The target is a phosphopantetheine-binding protein from Streptosporangiaceae, and the binder is a 63-residue minibinder.

Target sequence: MTDSGGIVVEPWDDSFETVLRPHLMLLEPGMPIAADLDLREAGLDSLTLIEVLIAIETTYEIEFPDALLTGETFRTPGTLWTAISTIRDVPTGQAAS
Starting binder sequence: SMSAVEKLFAEEAEKIRKLSGEAQANALKALKQYIIDNFDPEYEMARKPRKLLQLAIDYYYDQ

Backbone model:
Amino acid sequence: MTDSGGIVVEPWDDSFETVLRPHLMLLEPGMPIAADLDLREAGLDSLTLIEVLIAIETTYEIEFPDALLTGETFRTPGTLWTAISTIRDVPTGQAAS
Amino acid sequence: SMSAVEKLFAEEAEKIRKLSGEAQANALKALKQYIIDNFDPEYEMARKPRKLLQLAIDYYYDQ
Repeated sequence: MTDSGGIVVEPWDDSFETVLRPHLMLLEPGMPIAADLDLREAGLDSLTLIEVLIAIETTYEIEFPDALLTGETFRTPGTLWTAISTIRDVPTGQAAS
Repeated sequence: SMSAVEKLFAEEAEKIRKLSGEAQANALKALKQYIIDNFDPEYEMARKPRKLLQLAIDYYYDQ
């Protein structure tokens, strides 16, 4: 792992930021979405929580299981991406799209 | 195609977005209760919106 030259290694792809950023109304434009960013402080509220969840399910073609429908899942981009990754690792039935 | 419940949620979300704090939480509670009152509990298309609304309500109170 290296941080020389200002390289930021993020665990997610550009689609994740494209989905998430429009709902972070309190985050300064152009500011990086850090894995430990507090999503509430970035502007995620009760309504935008639902909107982000629906957008993620559409984008990644997944369904969140009940166990992951918790506030902790949506605490930071890191916890949210971990949940998405976990769900994506399980479905082996999708071979093409 | 959108279900009646999904369409209702989309329409009400625009109004709810203009609220904040407790007023927004109360509007989410009202919408959840409306769905409970007007859609059969066995109706599969209403199940997920009720869960999502409950999550959003809990998110407000878990400060």

Every structure and every binding outcome here is computed; none has been measured.

Problem: Take the starting binder as the first reference. Could a mutant carrying both Ala56Glu and Tyr59Phe, on the binder's third helix, weaken the interaction with the target?

Solution: Yes, the prediction is a much weaker binder, and the reference stays. In the reference, Ala56 packs against target Ser46 and Ile50, and its backbone hydrogen-bonds to Ser46. Tyr59 packs on target Arg40, Leu44, Asp45 and Leu49, with a backbone hydrogen bond to Arg40. The mutant has no reliable modelled pose. Glu56 probably brings too much bulk and charge to a tight spot, while Phe59 loses a hydroxyl; the pair leaves their shares unresolved.

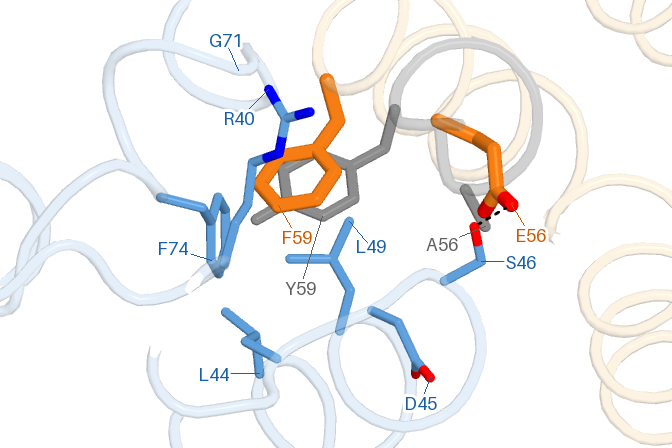
Tyr59Phe and Ala56Glu near target residues Arg40, Ser46 and Leu49, with old side chains gray, new ones orange and the target's residues blue. These views use one predicted model apiece and draw its polar contacts as dashes; the text follows the consensus of the predictions, so the two can differ.

Problem: Is it true, as my colleague thinks, that the Asp62Asn mutant, changed near the end of helix 3, binds the target more poorly than the reference? I would value your opinion.

Solution: Yes, your colleague's view matches the prediction, and by a large margin; the reference is kept. Asp62 only grazes target Arg40, and the mutant's placement on the target can't be trusted. Asn is nearly the same size but uncharged, so a lost attraction to Arg40 may contribute. So slight a contact doesn't fully explain so large a drop.

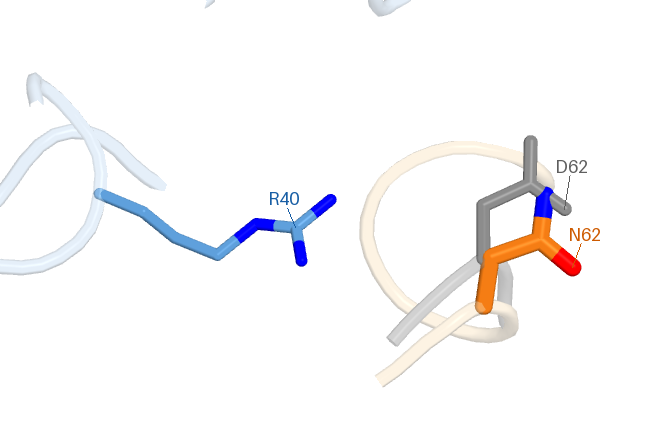
Asp62Asn beside target residue Arg40.

Problem: Evaluate how Leu53Ala and Leu55Ile, made together on helix 3, affect this binder compared with the reference.

Solution: The double mutant is predicted to underperform by a wide margin, so neither mutation is carried forward. Leu55 packs on target Leu49, Leu69 and Thr70, while Leu53 has only a marginal contact with Ile50. No dependable pose emerges for the mutant. Ala53 offers less greasy surface and Ile55 a different shape, either of which might matter, but this test can't separate them.

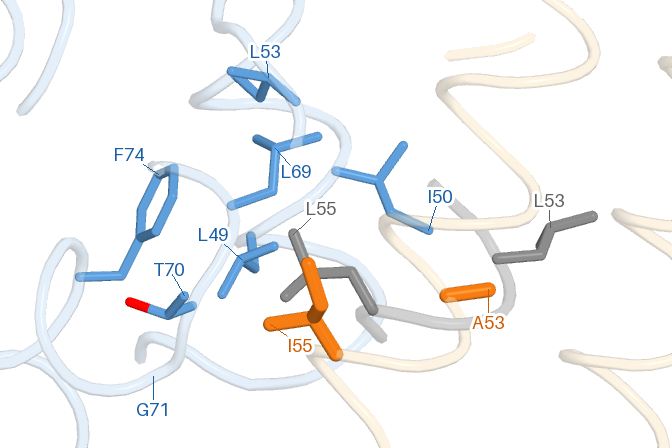
Leu55Ile and Leu53Ala near target residues Leu49, Ile50, Leu69 and Thr70.

Problem: Is the pair Phe9Tyr, on helix 1, and Lys51Tyr, on helix 3, a neutral change as far as binding goes?

Solution: No, it is predicted to be strongly detrimental, and the reference holds. Phe9 packs on target Ile50, and Lys51 both packs on and forms a salt bridge with target Asp66. The model finds no convincing arrangement for the mutant. Tyr51 carries no positive charge to pair with Asp66, a likely part of the loss, though Tyr9 also puts a hydroxyl on a greasy ring.

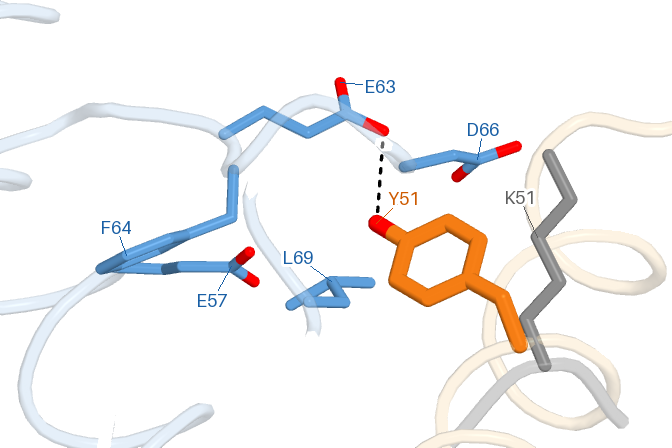
Lys51Tyr near target residues Glu57, Glu63 and Asp66.

Problem: Rate Leu52Met plus Ala56Gly, both on helix 3: helps, hurts, or neutral?

Solution: Helps, and by a large predicted margin; this mutant becomes the reference, carrying both mutations. Met52 keeps Leu52's packing on target Ile50, Leu53 and Ile54. Gly56 gives up the side-chain packing on Ser46 and Ile50 but keeps the backbone hydrogen bond to Ser46. Elsewhere, binder Phe9 now also packs on Ile54, and the Gln24 side chain packs on Leu47 and hydrogen-bonds to its backbone. Perhaps the smaller Gly56 lets the partners fit more closely, but the two mutations are not tested apart.

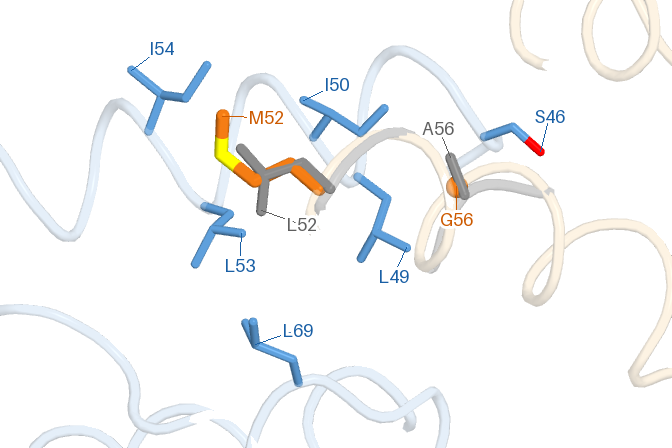
Leu52Met and Ala56Gly near target residues Ser46, Ile50, Leu53 and Ile54.

Problem: Could Ala13Tyr, on helix 1, together with Tyr59Gln, on helix 3, weaken the interaction with the target?

Solution: Yes, the predicted loss is large, and the reference remains. Ala13 lightly touches target Leu47 and Glu51, whereas Tyr59 packs on Arg40, Leu44, Asp45 and Leu49. The mutant's pose is too uncertain to read new contacts from. Gln59 lacks the aromatic ring, which probably costs packing, but the much larger Tyr13 may share the blame.

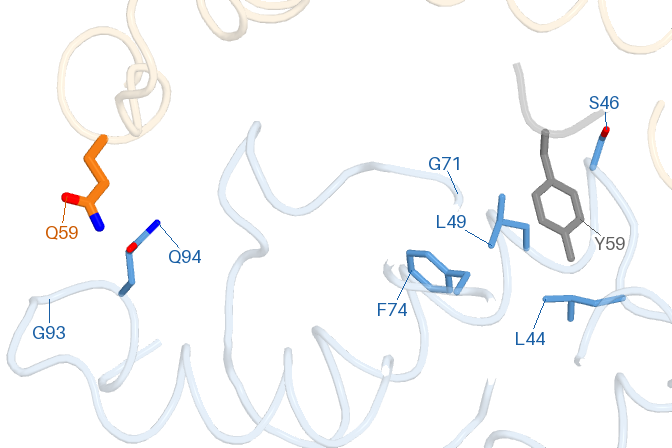
Tyr59Gln, laid onto the earlier design's pose, near target residues Leu44, Ser46 and Leu49.

Problem: Is it true, as my colleague thinks, that the Leu28His mutant, altered on helix 2, binds the target more poorly than the reference? I would value your opinion.

Solution: Yes, the prediction agrees, with a large drop, and Leu28 stays. Leu28 packs on target Ser46 and Ile50; with His28, the modelled complex never becomes trustworthy. His is more polar than Leu, so it is probably a poorer partner for greasy Ile50. As the only mutation here, it accounts for the predicted change.

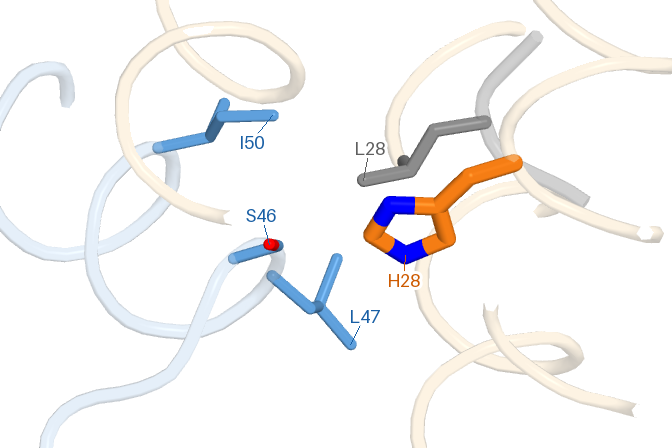
Leu28His, laid onto the earlier design's pose, near target residues Ser46, Leu47 and Ile50.

Problem: Evaluate how Phe9Arg, on helix 1, combined with Gly56Lys, on helix 3, affects this binder compared with the reference.

Solution: It is expected to underperform badly, and the reference is retained. Phe9 packs on target Ile50 and Ile54, and Gly56 contributes a backbone hydrogen bond to Ser46. The mutant yields no usable pose. Arg9 would set a charge against two greasy residues, and Lys56 would put a long side chain where there was none. Either could plausibly do harm; the pair doesn't say which does.

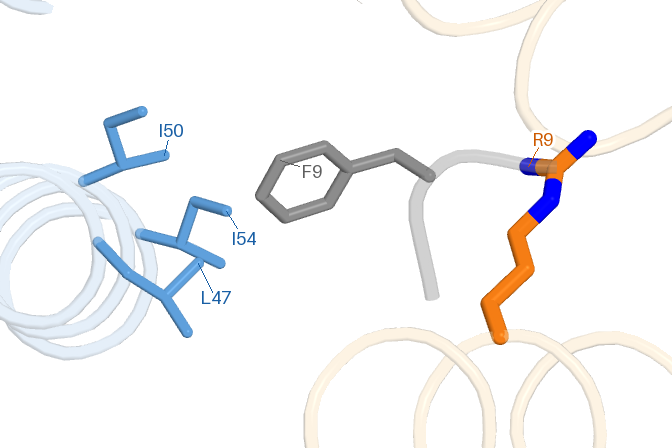
Phe9Arg, laid onto the earlier design's pose, near target residues Leu47, Ile50 and Ile54.

Problem: Is Phe9Thr, a single mutation on helix 1, a neutral change as far as binding goes?

Solution: No, it is predicted to be detrimental, plainly though not drastically, so Phe9 is kept. Phe9 packs on target Ile50 and Ile54, while Thr9 holds no lasting contact with the target. Thr is smaller and more polar, and it probably can't cover the greasy surface that the ring covers.

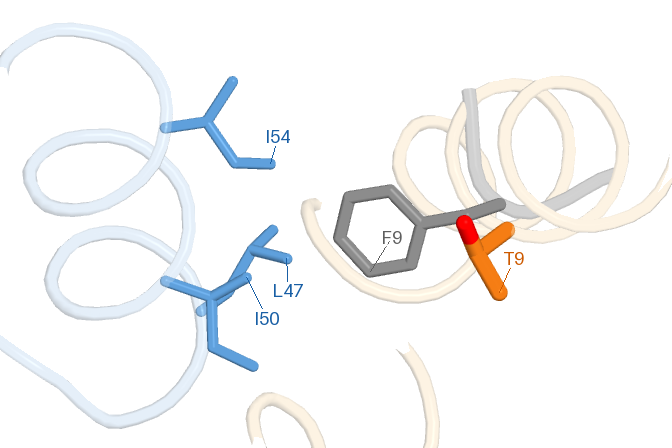
Phe9Thr near target residues Leu47, Ile50 and Ile54.

Problem: Rate Tyr59Lys, alone on helix 3: helps, hurts, or neutral?

Solution: Hurts, with a large predicted loss, and the reference doesn't change. Tyr59 packs on target Arg40, Leu44, Asp45 and Leu49, and its backbone hydrogen-bonds to Arg40. The Lys59 mutant has no well-defined pose. Losing the aromatic ring is a likely reason, and this time no second mutation clouds the reading.

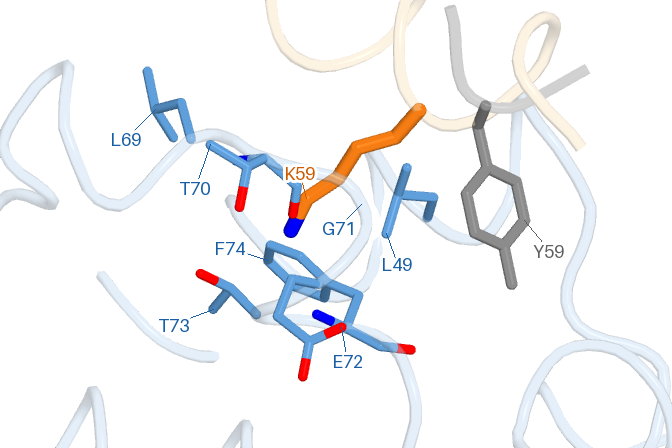
Tyr59Lys, laid onto the earlier design's pose, near target residues Leu49, Leu69, Thr70 and Phe74.

Problem: Could Ile16Pro, on helix 1, with Leu53Gly, on helix 3, weaken the interaction with the target?

Solution: Yes, very considerably by prediction, and both original residues stay. Ile16 packs on target Leu47, and Leu53 brushes Ile50. The mutant can't be placed with any certainty. Pro generally fits poorly inside a helix, so Pro16 may disturb helix 1 itself, but Gly53 also removes a side chain, and the effects can't be split.

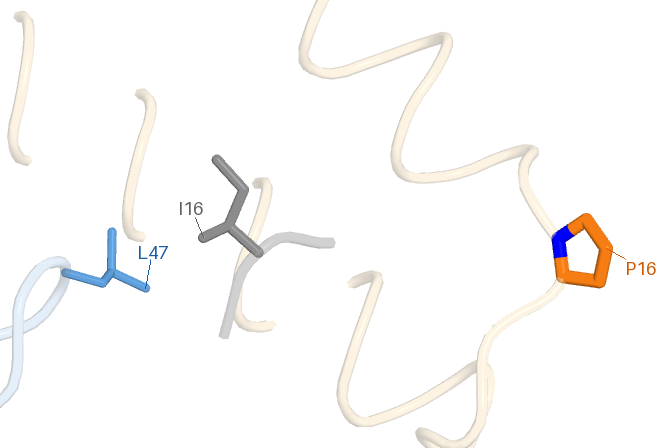
Ile16Pro, laid onto the earlier design's pose, near target residue Leu47.

Problem: Is it true, as my colleague thinks, that the Tyr60Ser mutant, changed on helix 3, binds the target more poorly than the reference? I would value your opinion.

Solution: Yes, much more poorly, according to the prediction, so Tyr60 remains. Tyr60 makes only faint contact with target Arg40 and Ser46, and the Ser60 mutant gives no believable pose. Ser is far smaller and has no ring, but the few contacts lost don't account for a drop this size.

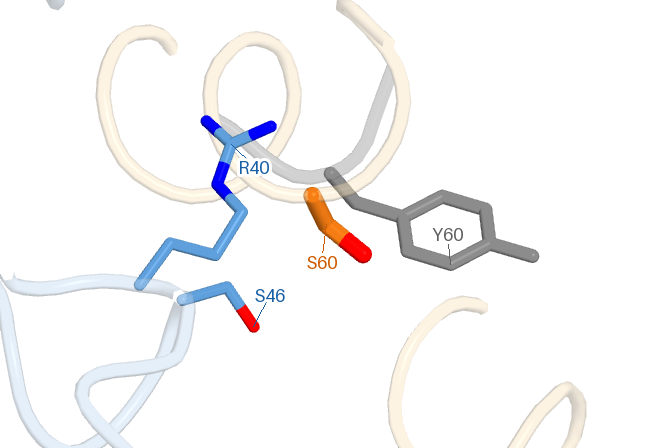
Tyr60Ser near target residues Arg40 and Ser46.

Problem: Evaluate how Leu53Lys, a lone mutation on helix 3, affects this binder compared with the reference.

Solution: It probably underperforms the reference by a lot, and Leu53 is kept. Leu53 just reaches target Ile50, and the Lys53 mutant doesn't dock in a consistent way. A charge beside a greasy residue is a plausible problem, though the original contact is too small to explain the whole loss.

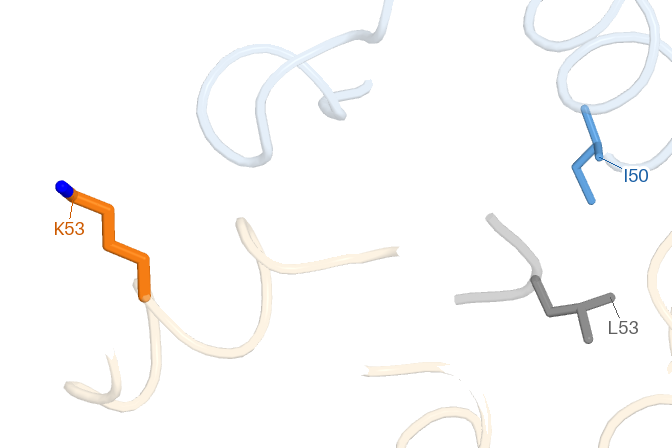
Leu53Lys, laid onto the earlier design's pose, near target residue Ile50.

Problem: Is Leu55Lys, also made alone on helix 3, a neutral change as far as binding goes?

Solution: No, it is predicted to be highly detrimental, and the reference stands. Leu55 packs on target Leu49, Leu69, Thr70 and Phe74; Lys55 keeps only Leu69. Elsewhere, binder Ala13 gains packing on Leu47 while Gln24 loses its own there. A charged side chain is probably a poor match for this largely greasy pocket.

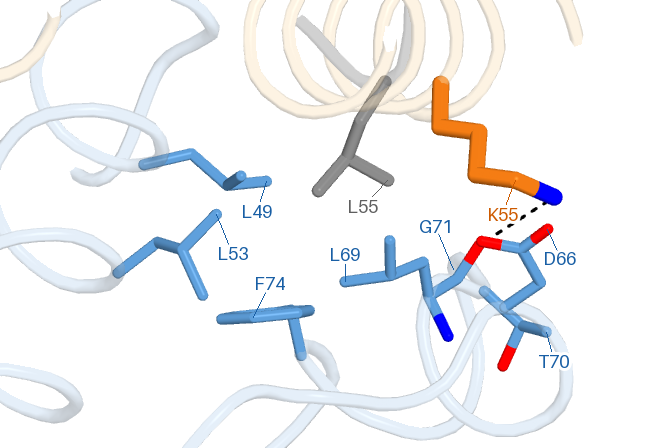
Leu55Lys near target residues Leu49, Leu69, Thr70 and Phe74.

Problem: Rate Ile16Tyr, on helix 1, plus Lys48Ala, on helix 3: helps, hurts, or neutral?

Solution: Hurts, and the predicted loss is large; neither mutation is adopted. Ile16 packs on target Leu47, and Lys48 forms salt bridges with Glu57 and Glu63. The mutant lacks a credible pose. Ala48 can't replace the positive charge, which likely matters, but the bulkier Tyr16 may contribute too.

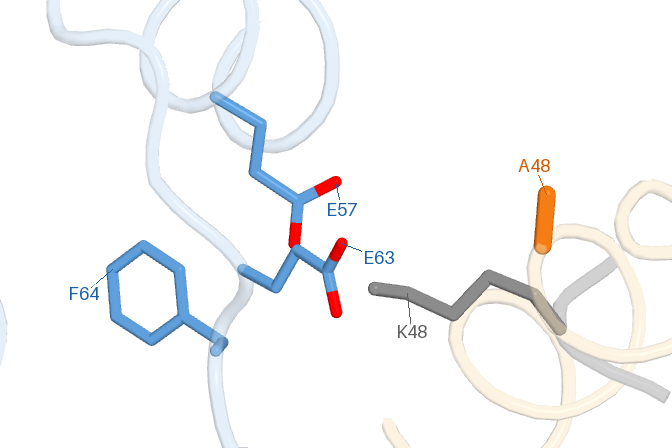
Lys48Ala near target residues Glu57, Glu63 and Phe64.

Problem: Could Met52Ile and Asp62Tyr, both on helix 3, weaken the interaction with the target?

Solution: Yes, strongly, by prediction, so Met52 and Asp62 stay. Met52 packs on target Ile50, Leu53 and Ile54; Ile52 loses Ile54. Asp62 skims Arg40, whereas Tyr62 finds no stable partner. Binder Gln24 also stops packing on Leu47. The shorter Ile52 may not reach as far as Met52, but the pair leaves the main cause open.

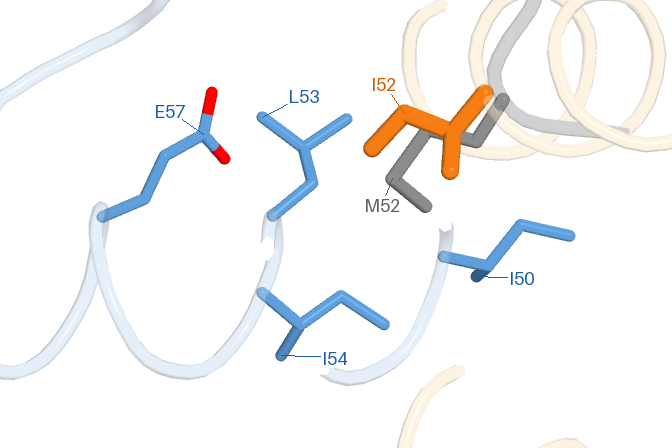
Met52Ile near target residues Ile50, Leu53 and Ile54.

Problem: Is it true, as my colleague thinks, that the Pro49Tyr mutant, changed on helix 3, binds the target more poorly than the reference? I would value your opinion.

Solution: No, it is predicted to bind more strongly, a plain gain, and it becomes the new reference. Pro49 has no lasting contact with the target, while Tyr49 packs on Ile54. Binder Phe9 also gains packing on Leu47 and Glu51, and Ala13 on Leu47, though Gln24 loses its packing there. The large aromatic side chain probably helps by covering more greasy surface.

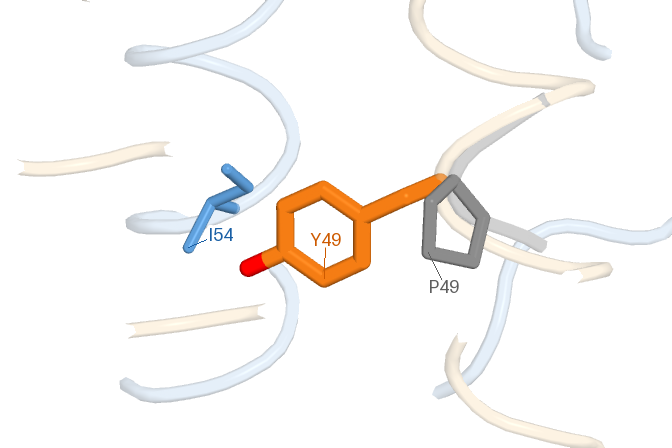
Pro49Tyr near target residue Ile54.

Problem: Evaluate how Ser20Glu and Glu42Asp, both in binder loops, affect this binder compared with the reference.

Solution: The mutant probably matches the reference, which therefore stays as it is. None of these residues, old or new, keeps a steady contact with the target. That fits a neutral result, as does Asp42 retaining the negative charge of Glu42.

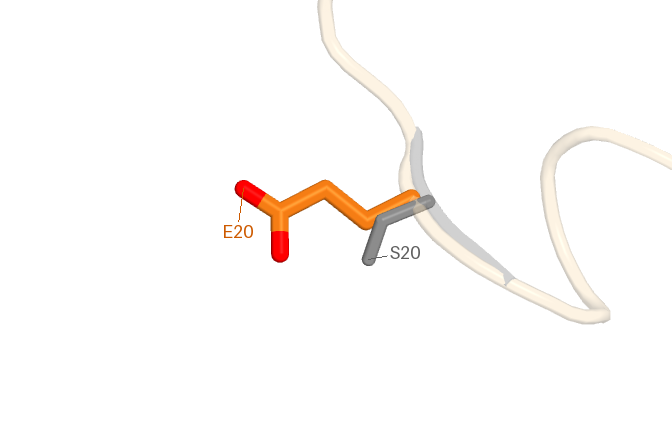
Ser20Glu, with no target residue close enough to be drawn.

The best design overall is thus the starting binder with Leu52Met, Ala56Gly and Pro49Tyr, and it is predicted to bind far better than the start.

Final binder sequence: SMSAVEKLFAEEAEKIRKLSGEAQANALKALKQYIIDNFDPEYEMARKYRKMLQLGIDYYYDQ

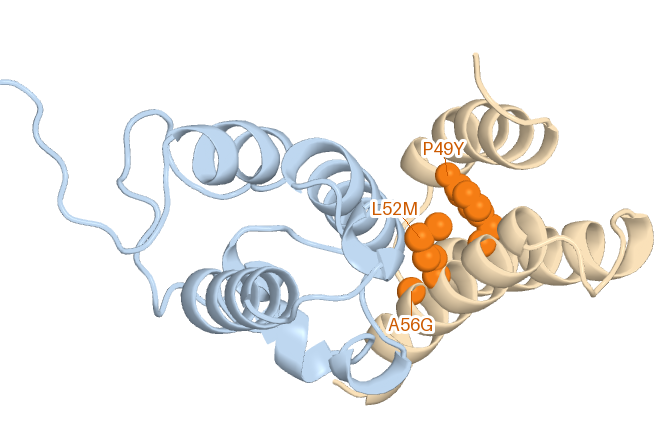
The whole final complex, with the target pale blue, the binder pale orange, and the side chains that differ from the start as orange spheres.

What does this target want from a binder? The predictions favor a greasy face on the binder, ringed by well-placed charges. Phe9, Leu28, Tyr49, Met52 and Leu55 cover a surface built largely from target Leu47, Leu49, Ile50, Leu53, Ile54, Leu69 and Phe74. Position 9 favors a large aromatic side chain: Thr alone is worse, and Tyr and Arg fail in pairs. Positions 28 and 55 favor Leu over the polar or charged replacements tried alone. Met at 52 looks suitable, but it was only tested alongside other mutations.

Position 56 seems to need a very small residue, since Gly appears in a winning pair and Glu and Lys in losing ones. Tyr59 is best left alone: Lys fails by itself, and Phe and Gln fail in company. Around the edge, Lys48 and Lys51 answer the target's acidic Glu57 and Asp66, and Arg17 pairs with Glu51, though no test isolates these charges. Gln24, never mutated, hydrogen-bonds to Asp45 and to the backbone of Ser46 and Leu47.

Avoid putting charge into the greasy patch or bulk at position 56. Be careful, too, with Leu53, Tyr60 and Asp62, whose light contacts understate how much the predictions suffer when they change. Loop positions 20 and 42, away from the target, appear more tolerant.